Scientist: The target is the DUF6504 domain-containing protein from a Bacillota bacterium: MSKRYQEPIELKLSGNRKPEAFVWRGRNYKIKDVIRHWTVNGDWWQKESRRLHAIVTAKRWSEYGQYEIVYEAKRRQWYLYRVYD

The starting antibody Fv, numbered sequentially along each chain, is: VH: EVQLQESGPSLVKPSQTLSLTCSVTGDFFSYIQLSWIRKFPGNKLEYMGYILFDGSTDYHPSLKSRISITRDTSKNQHYLQLSSVTTEDTATYYCANLSLFYWGEGTLVTVSA VL: DIVLTQSPATLSVTPGDSVSLSCRASQSVGRYLHWYQQKSHESPRLLIKYASTRASGIPSRFSGSGSGTDFTLSINSVETEDFGMYFCQQQYDELVTFGGGTKLEIK

A model of the two together, with the target as the first chain:
Amino acid sequence: MSKRYQEPIELKLSGNRKPEAFVWRGRNYKIKDVIRHWTVNGDWWQKESRRLHAIVTAKRWSEYGQYEIVYEAKRRQWYLYRVYD
Amino acid sequence: EVQLQESGPSLVKPSQTLSLTCSVTGDFFSYIQLSWIRKFPGNKLEYMGYILFDGSTDYHPSLKSRISITRDTSKNQHYLQLSSVTTEDTATYYCANLSLFYWGEGTLVTVSA
Amino acid sequence: DIVLTQSPATLSVTPGDSVSLSCRASQSVGRYLHWYQQKSHESPRLLIKYASTRASGIPSRFSGSGSGTDFTLSINSVETEDFGMYFCQQQYDELVTFGGGTKLEIK
């Protein structure tokens, strides 16, 4: 069962030219893989922006989880959308 | 870290097309949304537009008849073309990732006869 | 277009002074307002993101406040390396806009 969210997250960069983690509620989640991603067009009559959804595997401490993060092109910001499992 | 670097000619004649390349080093998250911004003499900054991961674009309304932003993901590059330039297009041009707040070094383009 | 109006246009100070720079938006941008410093011949350097969050590596003498339409960048005890241009930027909407800038210069 998944839980839904609409909470901002911050991507943390490594010295190796890629985001290595996201920060949610003050905790670091180390990104291991991007499982899949897709684009959702906003409704033009509501002037909604295009969003990119990505399901990532990420590790907090010793536990892996699957997280759906969403990028909103309008605000150029990542959000946590769903936690799976 | 993400690295962005602009390249292209520093001098362009009026009525020609200004063409610039931004080389990007990074991964999936580094290419989500890339923007072009320019700084005019007198220190005014103008956002020009962006290209998104899926290739879709959005342009500043004042430029949309003259601007094209494209990309080649196999080369990790994106491109700015601005047609029918005048001396008022003289500026320092930057590519940037405004979600990661990372800017290229900028390149000065002078439009002069 | 969301217009960002920065004031003053020029601020002349002595090192050690504390200063505040203003940015006003023509409509609410929530907290989607960022502050940059730009020195001659350099790219913009992010100081404050989302109105009040200091970017990594930015000295604690820099702070930001405000939301909606009125925003302030504060610099406590200006140092000689702080002289240069300061810009606010909003990304509440897809059309990004910048303020006209404030020049911080030595008196």

Colleague: Every structure and binding effect we discuss is computed, not measured.

Scientist: Does VL Y32D+Y92T make it a weaker binder?

Colleague: No, predicted binding is about the same, so the starting design remains our reference. In CDR-L1, Tyr32 hydrogen-bonds to target Gln77 and Tyr79, and both it and CDR-L3 Tyr92 lie against target Arg75. The smaller replacements only graze the target. New contacts appear on VH, which may offset the loss.

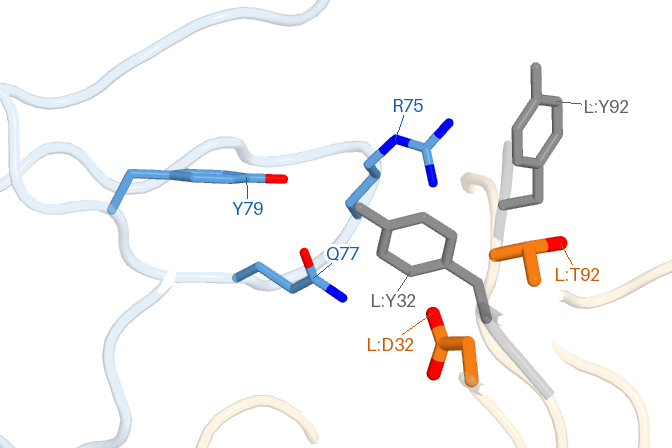
VL Y32D+Y92T by target Arg75, Gln77 and Tyr79, with old side chains gray, new ones orange and target residues blue. Each close-up shows one of several predicted models, with close polar atoms joined by dashes; a bond that most other predictions lack is treated as absent in the text.

Scientist: How would you categorise VH D54N+L100H?

Colleague: Affinity-enhancing, by prediction, and it becomes the reference. In CDR-H2, Asn54 gives up the aspartate's salt bridge to target Arg50. In CDR-H3, His100 keeps the leucine's contact with target Leu13 and adds packing on target Leu11, plus a hydrogen bond to its backbone. A ring that can both pack and bond plausibly suits this spot, though neither mutation is tested alone.

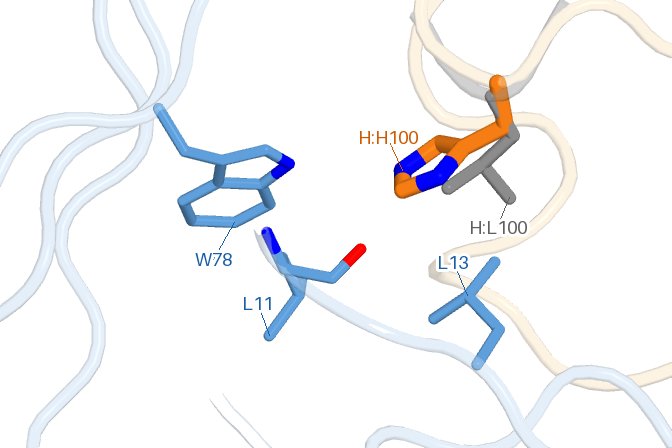
VH L100H with target Leu11, Leu13 and Trp78.

Scientist: Characterise the effect of VH F29P + VL Y50P.

Colleague: Very unfavourable: predicted binding suffers badly. In CDR-H1, Phe29 nestles among target Pro19, Val34, His37, Ala54 and Trp78, while CDR-L2 Tyr50 hydrogen-bonds to target Gln77. The mutant has no reliable bound model, so I can only infer that prolines sacrifice those contacts and may distort the loops.

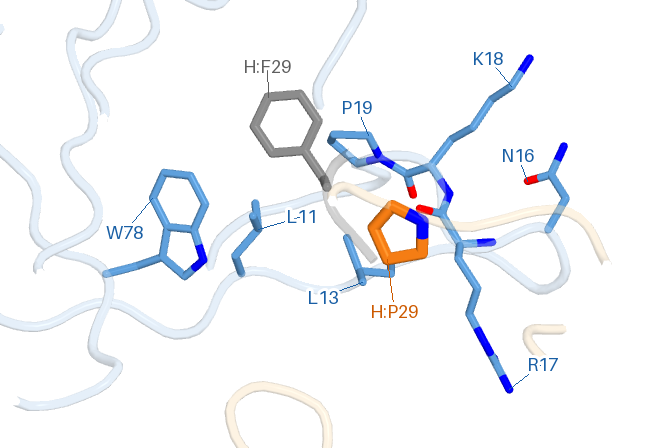
VH F29P overlaid on the reference pose, near target Leu11, Pro19 and Trp78.

Scientist: Would I regret ordering VH F29M+L98D?

Colleague: Probably; computed binding gets far worse, with no dependable placement on the target. Flexible methionine may fill the hydrophobic patch less well than the VH Phe29 ring. CDR-H3 Leu98 only brushes target Arg76, but a charge there could unsettle its loop.

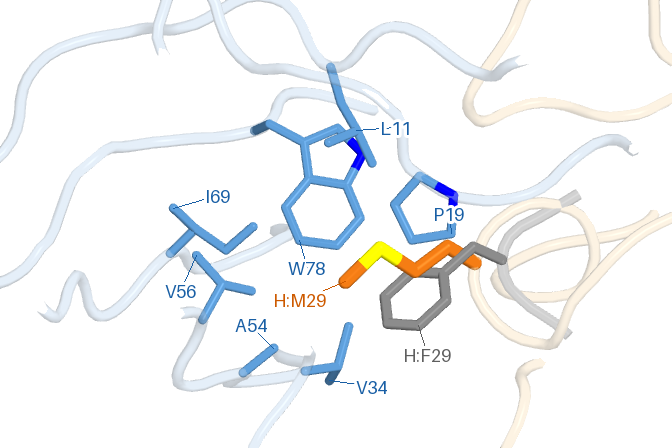
VH F29M among target Pro19, Val34, Ala54 and Trp78.

Scientist: Does VH S99W + VL Y92D weaken binding?

Colleague: Yes, greatly, in the prediction. CDR-H3 Ser99 fits against target Tyr71 and Arg76, and VL Tyr92 holds target Arg75 through packing and a backbone hydrogen bond. The new contacts are uncertain, but tryptophan may be too large for the serine's space.

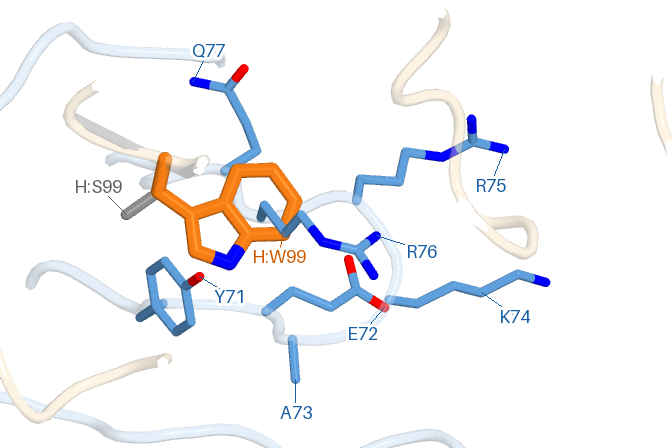
VH S99W overlaid on the reference pose, near target Tyr71 and Arg76.

Scientist: Which category fits VL R31M+V96Y?

Colleague: Strongly affinity-reducing, as modelled. CDR-L1 Arg31 has no lasting target contact and CDR-L3 Val96 scarcely reaches target Arg76. No trustworthy complex emerges, and the old contacts don't explain the loss.

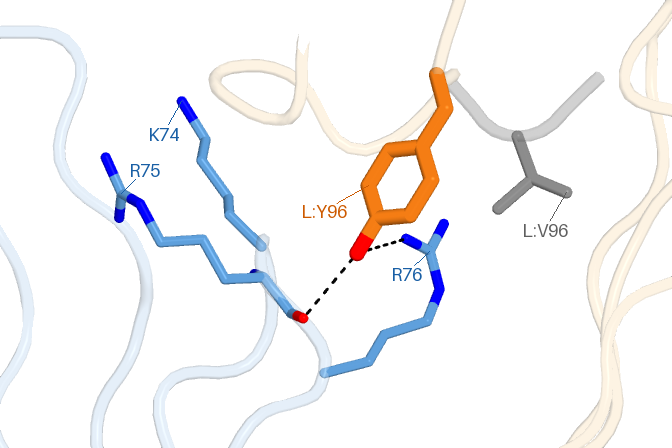
VL V96Y beside target Lys74, Arg75 and Arg76.

Scientist: What is the effect of VH L98A+S99K?

Colleague: Unfavourable: expected binding falls sharply, and the binding mode is unresolved. Alanine trims a leucine with little target contact, while lysine would put a long, positive side chain near target Arg76. Crowding and repulsion are both plausible.

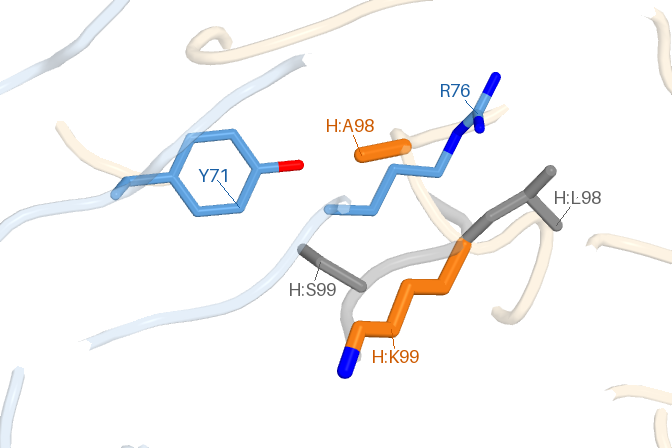
VH L98A+S99K with target Tyr71 and Arg76.

Scientist: Is VH S99D + VL D93E an order I'd regret?

Colleague: Probably; predicted binding is much worse, without a credible bound structure. CDR-L3 Asp93 only skims target Lys74 and Arg76, and glutamate keeps its charge. Aspartate at VH 99 might seem a match for target Arg76, but burying a charge against target Tyr71 could cost more than it returns.

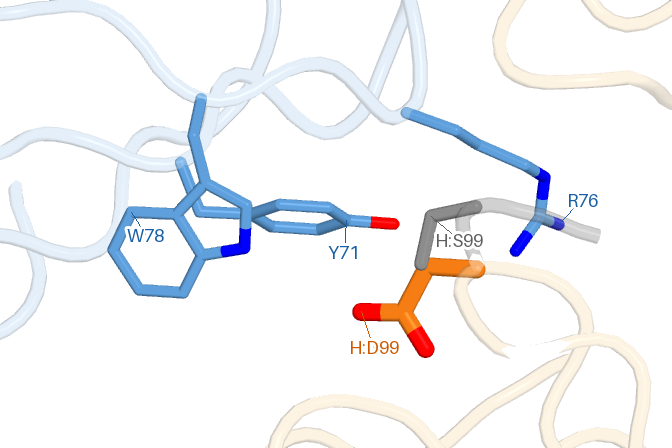
VH S99D near target Tyr71, Arg76 and Trp78.

Scientist: Does VL Q91W+Y92E give a weaker binder?

Colleague: Yes, it is predicted to be far weaker. In CDR-L3, Gln91 rests on target Arg76 and Tyr92 on target Arg75. The mutant cannot be placed with confidence; perhaps tryptophan crowds the site, or glutamate cannot replace the ring's packing.

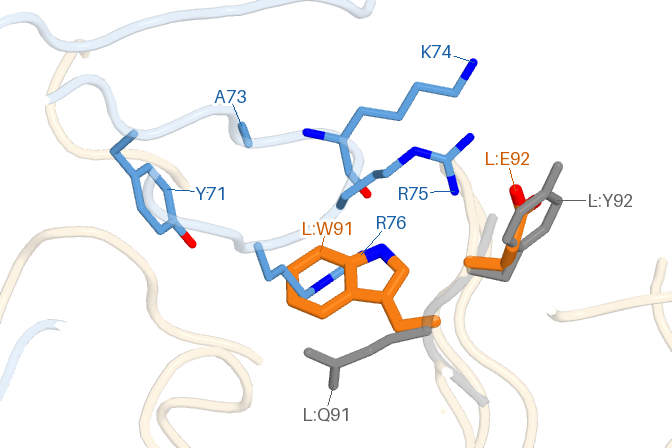
VL Q91W+Y92E overlaid on the reference pose, by target Arg75 and Arg76.

Scientist: Categorise VH G26F+L98F.

Colleague: Affinity-reducing, according to the computation. CDR-H1 position 26 swaps a glancing contact with target Asn16 for one with Arg17, and VH Phe98 reaches target Arg76 no better than leucine. VH Asn54 gains a hydrogen bond to target Asn41, so the contacts leave the decline unexplained.

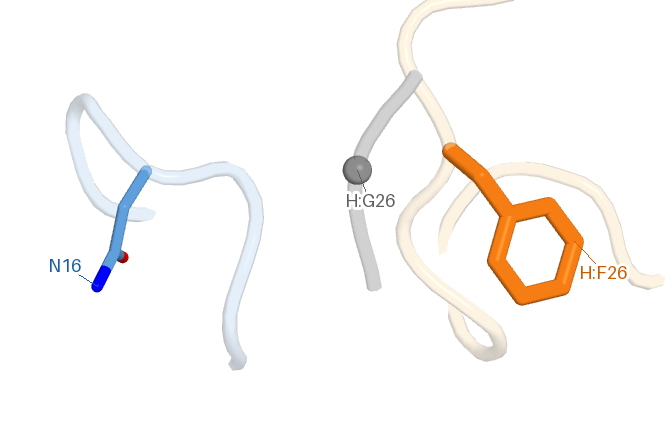
VH G26F beside target Asn16.

Scientist: How would you characterise VH Q33Y+D58K?

Colleague: Highly unfavourable for modelled binding, with no settled pose. CDR-H1 Gln33 hydrogen-bonds to target Tyr71 and the backbone of target Ala73, an arrangement that bulkier tyrosine may not reproduce. CDR-H2 Asp58 has no persistent contact, but lysine adds positive charge facing an already basic site.

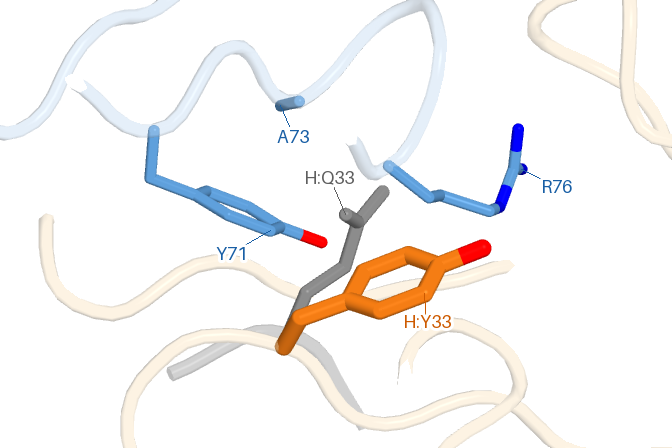
VH Q33Y overlaid on the reference pose, with target Tyr71, Ala73 and Arg76.

Scientist: Would I regret ordering VH I32V+Y50W?

Colleague: No, predicted binding improves, and this becomes the reference. CDR-H1 Val32 keeps the isoleucine's contacts with target Tyr71 and Trp78 and adds target Leu52. In CDR-H2, where Tyr50 hardly meets target Arg76, Trp50 lies against both Ala73 and Arg76. VH Asp27 also gains hydrogen bonds to target Ser14, while VH Gln33 loses its bond to target Ala73. The broader ring may help, but the gain belongs to the pair.

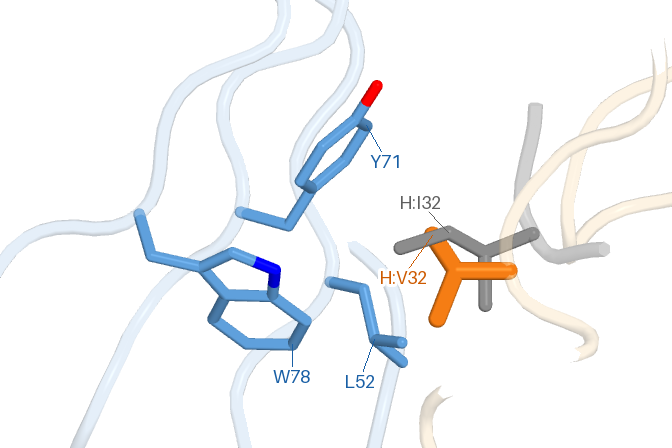
VH I32V with target Leu52, Tyr71 and Trp78.

Scientist: Does VL L33F+E94F weaken binding?

Colleague: No, it is predicted to strengthen it, making this mutant the reference. CDR-L1 position 33 has no stable target contact before or after. CDR-L3 Phe94 keeps the backbone hydrogen bond to target Arg76 but forfeits the glutamate's salt bridge to target Arg50. Contacts shift elsewhere, with VH Phe29 trading target Ile69 for Leu52 and VH Asn54 settling against target Asn41. The local contacts don't explain the benefit, which may be indirect.

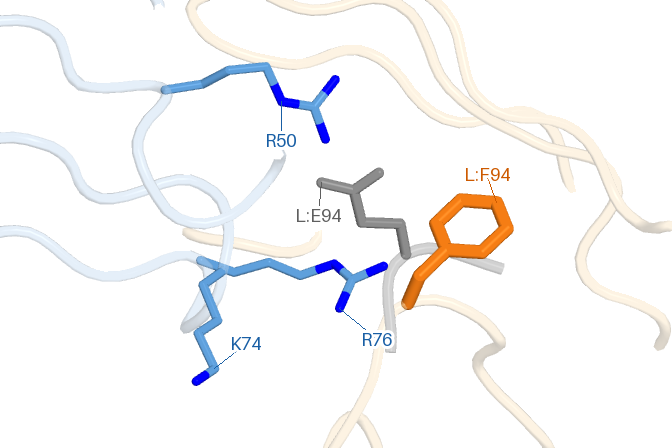
VL E94F near target Arg50, Lys74 and Arg76.

Scientist: Where would you class VH S30K + VL Y50M?

Colleague: As sharply affinity-reducing, in the model. CDR-H1 Ser30 lightly touches target Leu13 and Ser14, whereas Lys30 finds no steady partner. VL Met50 keeps little of the tyrosine's packing on target Gln77. VH Tyr102 picks up target Arg17, but VH Val2, Asp27 and Asn54 each lose a contact, suggesting a wider loosening.

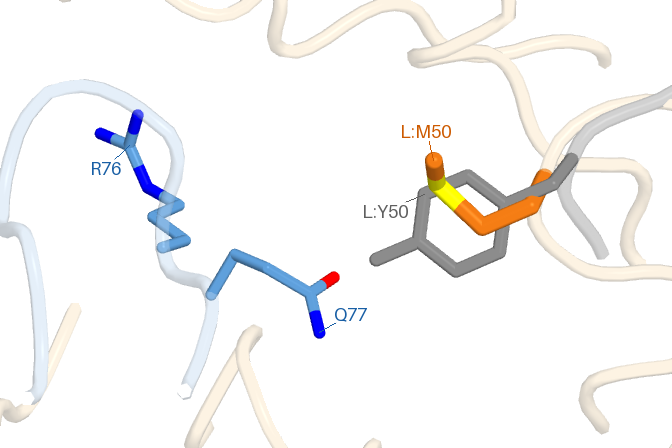
VL Y50M beside target Arg76 and Gln77.

Scientist: Characterise the effect of VH V32H+S99G.

Colleague: Unfavourable: computed binding drops steeply, leaving no convincing complex. Both original residues lean on target Tyr71, and in this reference VH Ser99 also hydrogen-bonds to it and to the target Arg76 backbone. Glycine removes the hydroxyl, and histidine may be too large and polar for the valine's place.

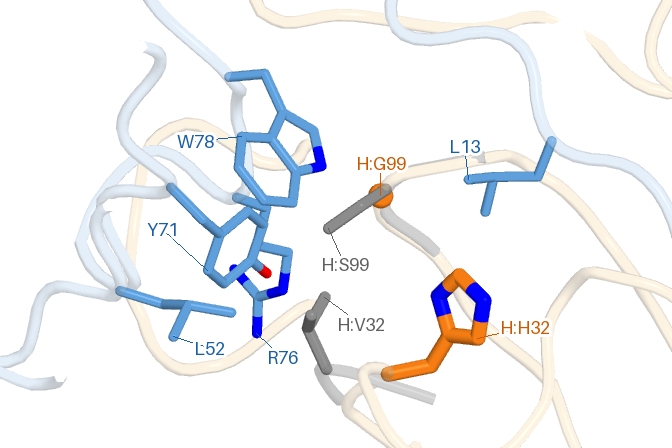
VH V32H+S99G overlaid on the reference pose, near target Tyr71, Arg76 and Trp78.

Scientist: Which design comes out best?

Colleague: The one carrying VH I32V+Y50W+D54N+L100H and VL L33F+E94F, predicted to bind far better than the start: VH: EVQLQESGPSLVKPSQTLSLTCSVTGDFFSYVQLSWIRKFPGNKLEYMGWILFNGSTDYHPSLKSRISITRDTSKNQHYLQLSSVTTEDTATYYCANLSHFYWGEGTLVTVSA VL: DIVLTQSPATLSVTPGDSVSLSCRASQSVGRYFHWYQQKSHESPRLLIKYASTRASGIPSRFSGSGSGTDFTLSINSVETEDFGMYFCQQQYDFLVTFGGGTKLEIK

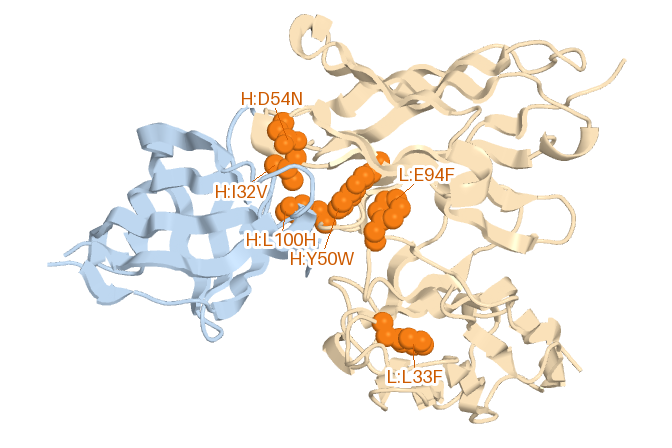
The final complex, with the target pale blue, the binder pale orange and the mutated side chains as orange spheres.

Scientist: What does this target want from a binder?

Colleague: The predictions favor hydrophobic packing, with VH Phe29 in the patch around target Val34 and Trp78, VH Phe28 and Phe53 on target Leu52, compact VH Val32 on target Tyr71, and VH Trp50 over target Ala73 and Arg76. They also favor well-fitted hydrogen bonders: small VH Ser99 by target Tyr71, and VH His100 at the target Leu11 backbone. VL contributes the Tyr50 ring on target Gln77 and CDR-L3 backbone bonds to target Arg75 and Arg76. Salt bridges link VH Asp58 to target Lys47 and Arg50, and VL Lys49 to target Glu10.

Because mutations come in pairs, single-position lessons are inferences. Still, the predictions argue against replacing VH Phe29 or Ser99, or adding bulk at VH 33, VL 91 or VL 96. Nor do they reward simply adding acids against this basic site: no mutant introducing one improves, and two that remove one do.